Nanobody design against a polyamine metabolism regulator

Target, the transcriptional regulator of the polyamine metabolism genes from Enterobacterales: MSDEGLAPGKRLSEIRQQQGLSQRRAAELSGLTHSAISTIEQDKVSPAISTLQKLLKVYGLSLSEFFSEPENLMSRRSSLIRTT

Starting nanobody, numbered sequentially: QVQLVESGGGLVQAGDSLRVSCAGSGFDFSTYNMGWFRQAPGKEREFVASIFYTGMAIYADSVRGRFTISRDNAESMMYLQMNSLKPEDTAVYYCAAVDARRRLGIFERAYDYWGQGTQVTVSS

The two are predicted to dock like this:
Amino acid sequence: MSDEGLAPGKRLSEIRQQQGLSQRRAAELSGLTHSAISTIEQDKVSPAISTLQKLLKVYGLSLSEFFSEPENLMSRRSSLIRTT
Amino acid sequence: QVQLVESGGGLVQAGDSLRVSCAGSGFDFSTYNMGWFRQAPGKEREFVASIFYTGMAIYADSVRGRFTISRDNAESMMYLQMNSLKPEDTAVYYCAAVDARRRLGIFERAYDYWGQGTQVTVSS
């Protein structure tokens, strides 16, 4: 059981790692810098929603999926259709 | 019991600044994720900005660069500094809160507690 509160940075880091992506690779795919990914994941900056959307698009998530309950994110694999 | 009370709304001219405040009581302010929403007449309530217990903030794109959300945990206050106000910013502004151990926030349904709102009117 976690005694920490929920904030976007840790959740983004967990999602990235579950997909096997380094911060550098996520930056390349999203068009952000490695430094931006790192500081967002540490909750050190206050990004625009559009910046978060760029990153979430790499992870295949909408804003509503990301900000919903944590269990919903863990069930992303229920989509069995995978192309290319 | 959790209570949230907004204050600081009023009538201002386009281009003016205004600061609205949210006083929280009945909970440990430092462990809550909080946000501001607004509702214009005839429209659904919309997200304006959130501030997480870590101090990170997220803004709706329509207000980014003009609005600044902040919190003072020692005083149990959250603020929204609104600069370069436009008539489109006219709305009732609501503060909202949720225990950070329960939810992140930002969507209306994520917040458990709400204030009664403060009216901001921006004339052209």

All structures and effects on binding are computed rather than measured, reflecting how a structure prediction model judges the interface.

1. The binder changes L to V at position 104, in CDR3. Predicted affinity is essentially unchanged, and the starting design remains the running best. Leucine rests against target L6, A7, P8, R11, F66 and F67, while the shorter valine reaches only L6, A7 and P8. Binder I106 gains contact with target I49, which may offset the loss.

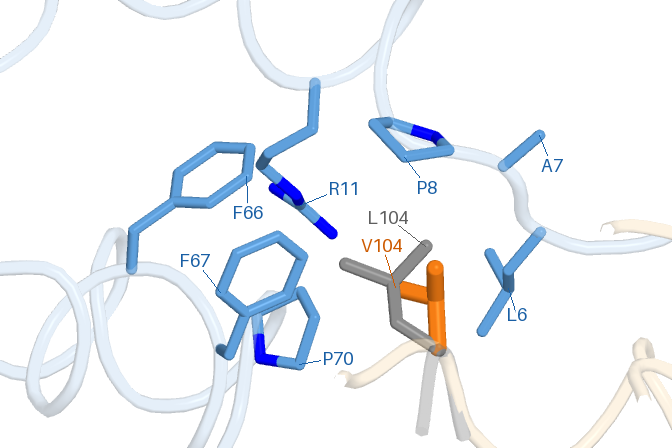
L (gray) to V (orange) at position 104, with target L6, A7, P8, R11, F66 and F67 in blue. Only one of the repeated predictions is pictured each time, with dashes for its possible hydrogen bonds; a bond that most other predictions lack is treated as absent in the text.

2. With M to E at position 56, in CDR2, predicted affinity decreases sharply. Methionine lies against target P8, D43 and P47, whereas the variant cannot be placed reliably. Glutamate probably brings a negative charge too near target D43 while removing nonpolar contact. M56 stays.

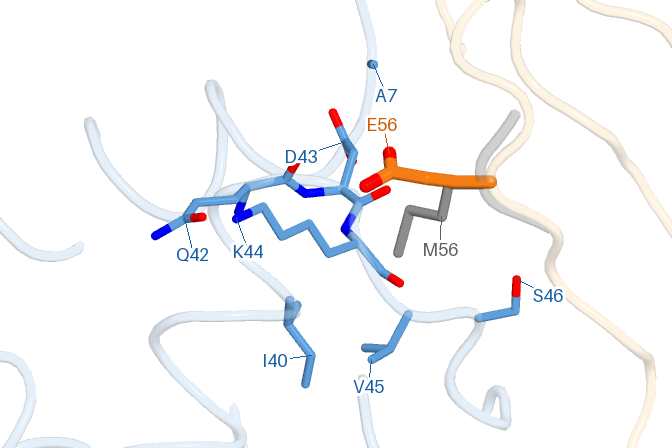
M to E at position 56, overlaid on the earlier pose beside target I40, D43, V45 and S46.

3. This trial combines I to E at position 58, R to K at position 103 and L to P at position 104. The set is predicted to destabilize the complex greatly and is dropped. Binder I58 normally meets target I49 and F67, R103 grazes target L6, and L104 covers a largely hydrophobic patch. No dependable binding geometry remains. A buried charge or a proline-constrained loop could each be responsible.

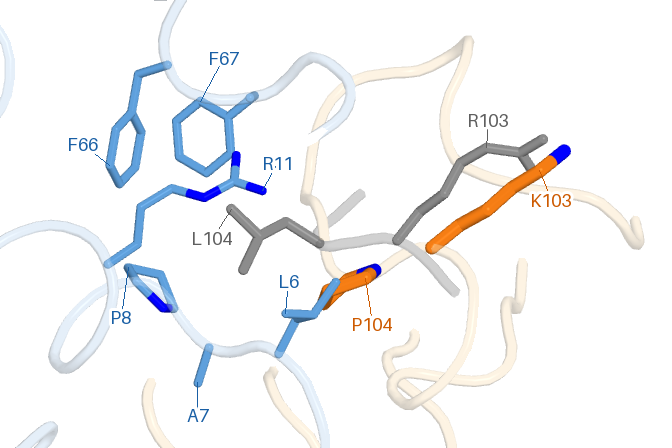
L to P at position 104 and R to K at position 103, overlaid on the earlier pose near target L6, P8, R11 and F67.

4. Substituting Y to N at position 53, in CDR2, is predicted to be damaging, so tyrosine stays. It lies along target G5 and L6 and hydrogen-bonds to the G5 backbone, while asparagine only brushes L6. Binder N33 also loses its hydrogen bond to the target L6 backbone, and L104 leaves target R11. The ring may help position this target loop for neighboring contacts.

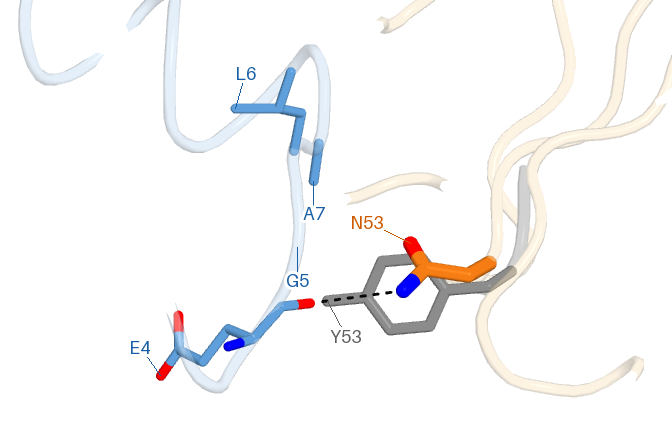
Y to N at position 53, beside target E4, G5, L6 and A7.

5. The binder takes F to N at position 52 and G to F at position 105. Predicted affinity decreases steeply, and neither is kept. In the running best, F52 contacts target P8 and G105 just reaches target F67; the variant's placement is uncertain. Lost aromatic packing against proline and crowding in CDR3 are both plausible causes.

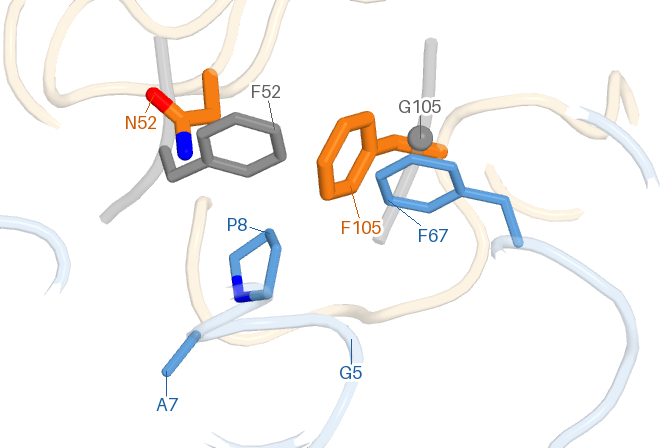
F to N at position 52 and G to F at position 105, with target G5, A7, P8 and F67.

6. Together, A to G at position 100 and I to V at position 106 are predicted to destabilize the complex and are set aside. Binder A100 touches target G5 and shares a backbone hydrogen bond with target L6, while I106 meets target F67. The variant has no trustworthy pose. Glycine may loosen CDR3, but its effect is not isolated.

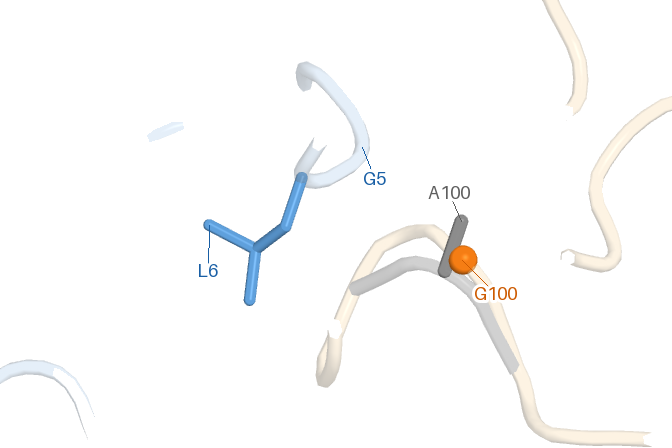
A to G at position 100, overlaid on the earlier pose beside target G5 and L6.

7. The substitutions are I to V at position 58, Y to F at position 59 and I to V at position 106. They are predicted to be tolerated, without displacing the running best. Binder V58 keeps target I49 and trades F67 for L52, while V106 retains target F67. Binder F59 contacts target S46 and forms backbone hydrogen bonds with P47 and I49, which tyrosine only skims. Binder R101 gains target D3 and binder F47 loses target I49, so gains and losses may cancel.

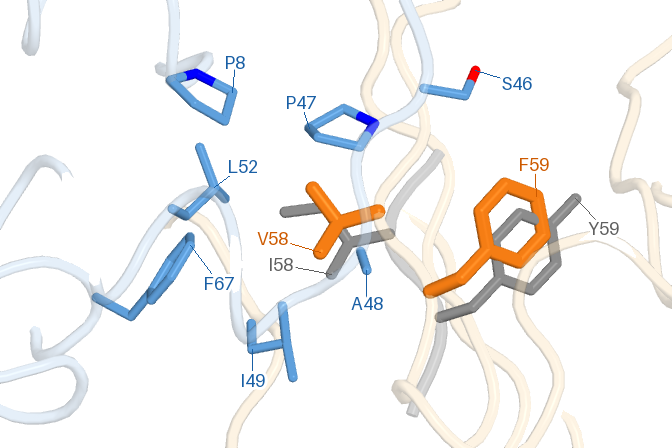
I to V at position 58 and Y to F at position 59, with target S46, P47, I49, L52 and F67.

8. Pairing Y to N at position 59 with I to V at position 106 leaves predicted affinity about level, and the running best stands. Binder N59 gains backbone hydrogen bonds to target P47 and I49, so these need no aromatic ring. V106 again preserves contact with target F67, suggesting that glycine is the likelier liability in trial 6.

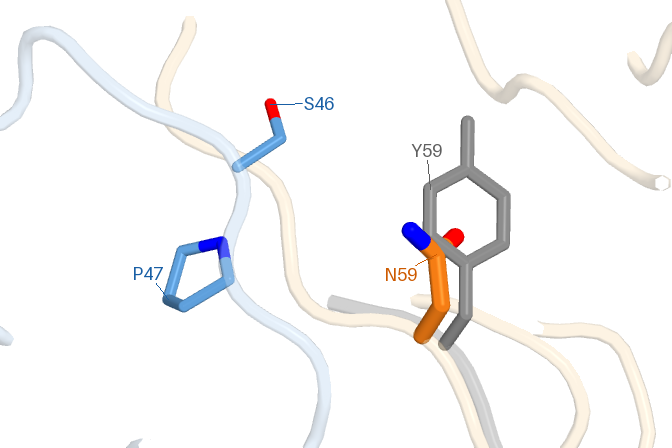
Y to N at position 59, beside target S46 and P47.

9. On its own, Y to F at position 59 is predicted to be advantageous and becomes the running best. Removing the hydroxyl turns glancing contact with target P47 and I49 into backbone hydrogen bonds, perhaps by letting CDR2 settle closer. The same bonds bring no net gain in trials 7 and 8, so either the accompanying substitutions offset them or they are not the whole explanation.

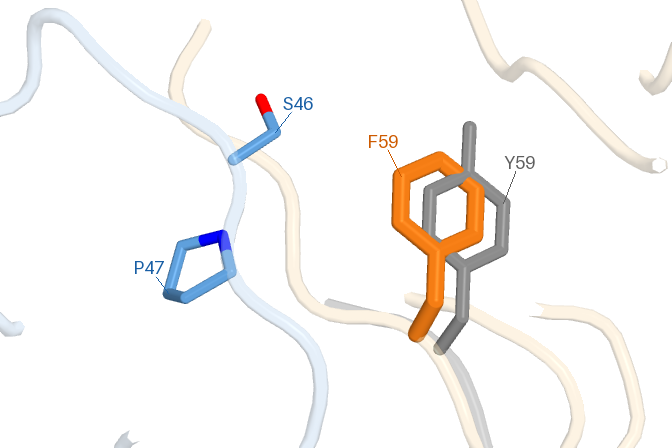
Y to F at position 59, beside target S46 and P47.

10. Next come F to L at position 52 and F to Q at position 59. The pair is predicted to be severely damaging, and both phenylalanines stay. The variant has no reliable placement, leaving the F52 contact with target P8 and the F59 bonds to target P47 and I49 without counterparts. Since polar asparagine is tolerated at 59, losing the ring at 52 seems the likelier cause.

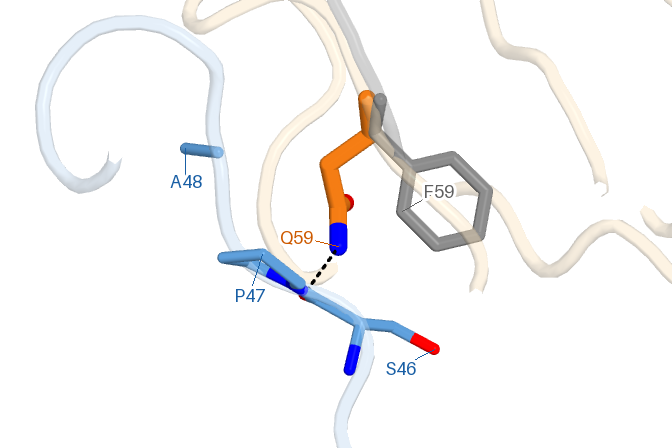
F to Q at position 59, with target S46, P47 and A48.

11. CDR3 receives D to E at position 99 and A to M at position 100. Predicted affinity increases, and both join F59 in the running best. Neither acid at 99 contacts the target consistently, and methionine repeats alanine's contact with target G5 and backbone bond to L6. Binder T54 loses target A7, and I58 loses target I49. The contacts do not explain the gain.

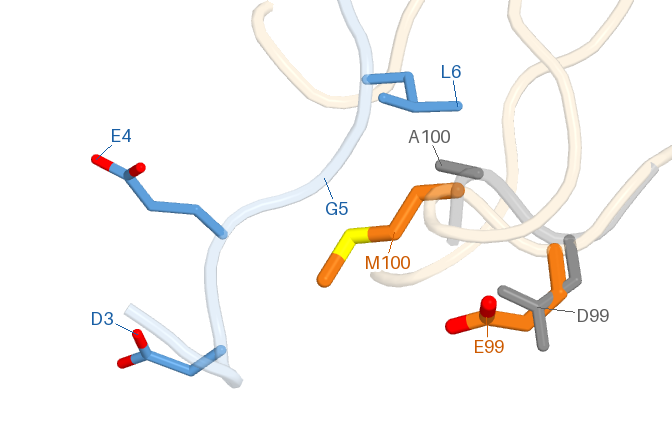
A to M at position 100 and D to E at position 99, near target D3, E4, G5 and L6.

12. Introducing L to W at position 104 and I to W at position 106 is predicted to destabilize the complex strongly; neither is retained. Both original side chains meet target F67, with leucine also reaching the target loop around L6. The variant finds no well-defined position, possibly because two bulky indoles cannot share this space.

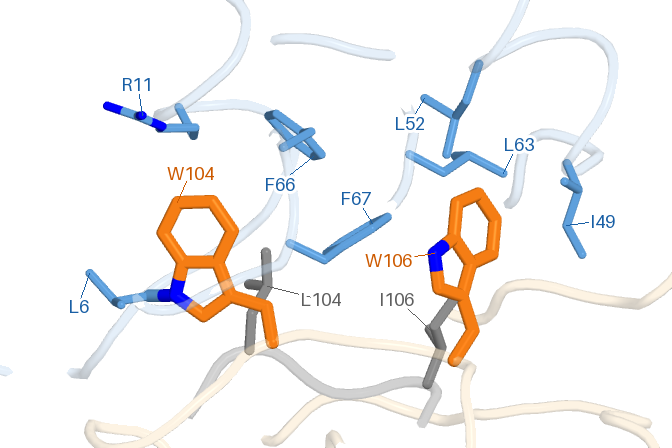
L to W at position 104 and I to W at position 106, among target L6, R11, I49, L63, F66 and F67.

13. This trial makes F to Y at position 59, M to A at position 100 and I to F at position 106. The combination is predicted to stabilize the complex and becomes the running best, with E99 retained. Binder Y59 gives up the backbone bonds to target P47 and I49, while A100 loses target G5 but keeps its bond to L6. F106, like isoleucine, contacts target F67. Ring-to-ring packing may suit that site, though no trial isolates it. Binder T54 and I58 regain target A7 and I49, respectively, and binder R64 hydrogen-bonds to the target S46 backbone. Binder F47 loses target I49, and D61 loses its bonds to target S50.

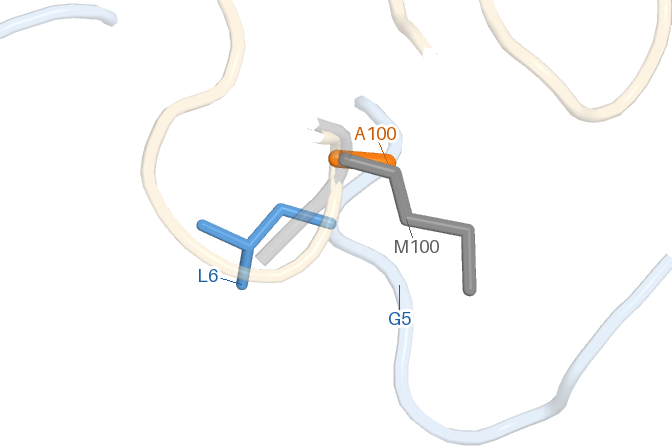
M to A at position 100, with the previous binder overlaid on the new pose beside target G5 and L6.

14. After A to L at position 100, predicted affinity decreases greatly, so alanine stays. Its backbone bonds to target L6, whereas the leucine variant cannot be positioned with confidence. Size alone is an unlikely reason, since methionine fits in trial 11. Leucine's branching or the changed surrounding sequence may matter.

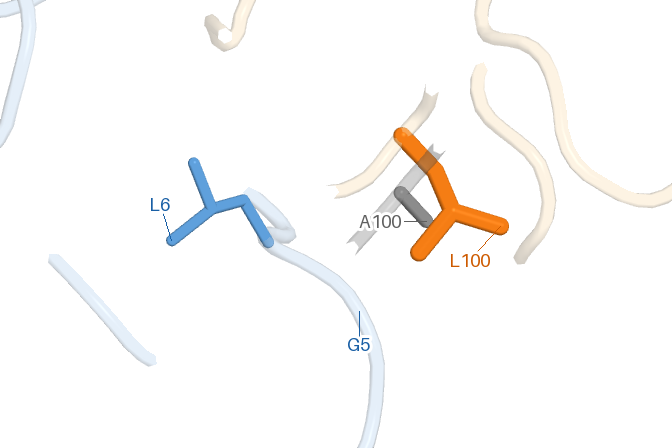
A to L at position 100, beside target G5 and L6.

15. In CDR2, A to S at position 57 is predicted to be tolerated, and the running best is unchanged. Serine preserves the backbone hydrogen bond to target S46 and adds one through its hydroxyl, while binder R101 loses target E4. The new bond may do little more than replace one to water.

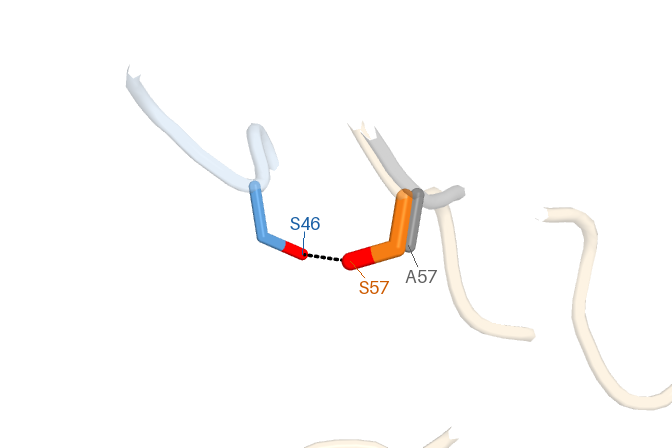
A to S at position 57, beside target S46.

16. The binder changes F to Y at position 52, Y to F at position 53 and I to V at position 58. Predicted affinity decreases by a wide margin, and the set is discarded. Y52 keeps target P8 but loses F67. F53 still lies along target G5, L6 and A7 but lacks the hydrogen bond to G5, and V58 exchanges target I49 and F67 for L52. The binder shifts, losing the T54 bond to target D43 and the R101 contact with target E4. Even conservative substitutions, combined, appear to upset the fit of CDR2.

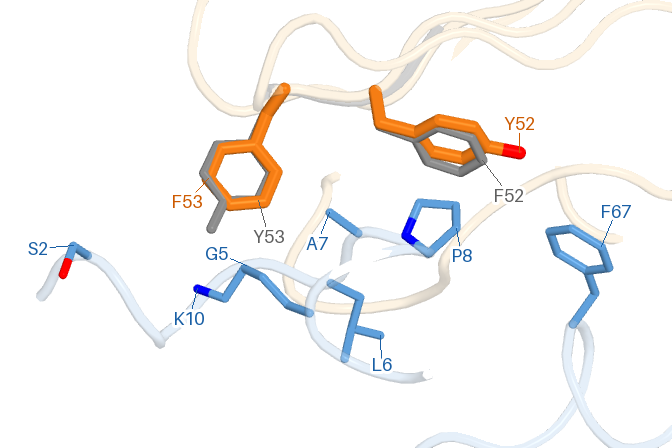
Y to F at position 53 and F to Y at position 52, with target G5, L6, A7, P8 and F67.

The overall best comes from trial 13, with predicted affinity far above the start. Its net substitutions are D to E at position 99 and I to F at position 106.

Final sequence: QVQLVESGGGLVQAGDSLRVSCAGSGFDFSTYNMGWFRQAPGKEREFVASIFYTGMAIYADSVRGRFTISRDNAESMMYLQMNSLKPEDTAVYYCAAVEARRRLGFFERAYDYWGQGTQVTVSS

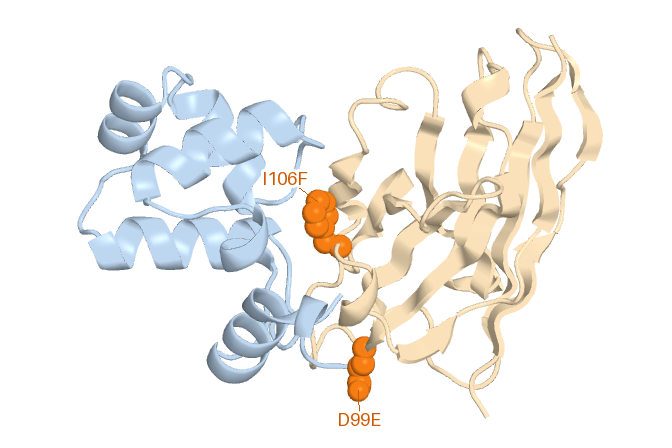
The final complex, with the target pale blue, the binder pale orange and side chains that differ from the start as orange spheres.

The predictions favor a binder that covers target P8, I49 and F67 with closely fitting hydrophobic side chains: aromatic F52, flexible M56, and aliphatic I58 and L104. Phenylalanines at binder positions 106 and 107 meet the target helix around F67. Along the target's N-terminal loop, the favored design makes hydrogen bonds to the backbone from Y53, N33 and the main chain of A100. Binder T54, A57 and R64 add polar contacts to target D43 and S46. Position 57 accepts alanine or serine, and 59 accepts tyrosine or phenylalanine, while E99 accompanies improvement without an evident contact.

The predictions argue against glutamate at binder position 56, asparagine at 53 and leucine at 100. Combined substitutions also counsel caution over replacing F52, placing a charge at 58, or putting proline or tryptophans into the hydrophobic stretch of CDR3. An extra hydrogen bond does not by itself ensure higher predicted affinity.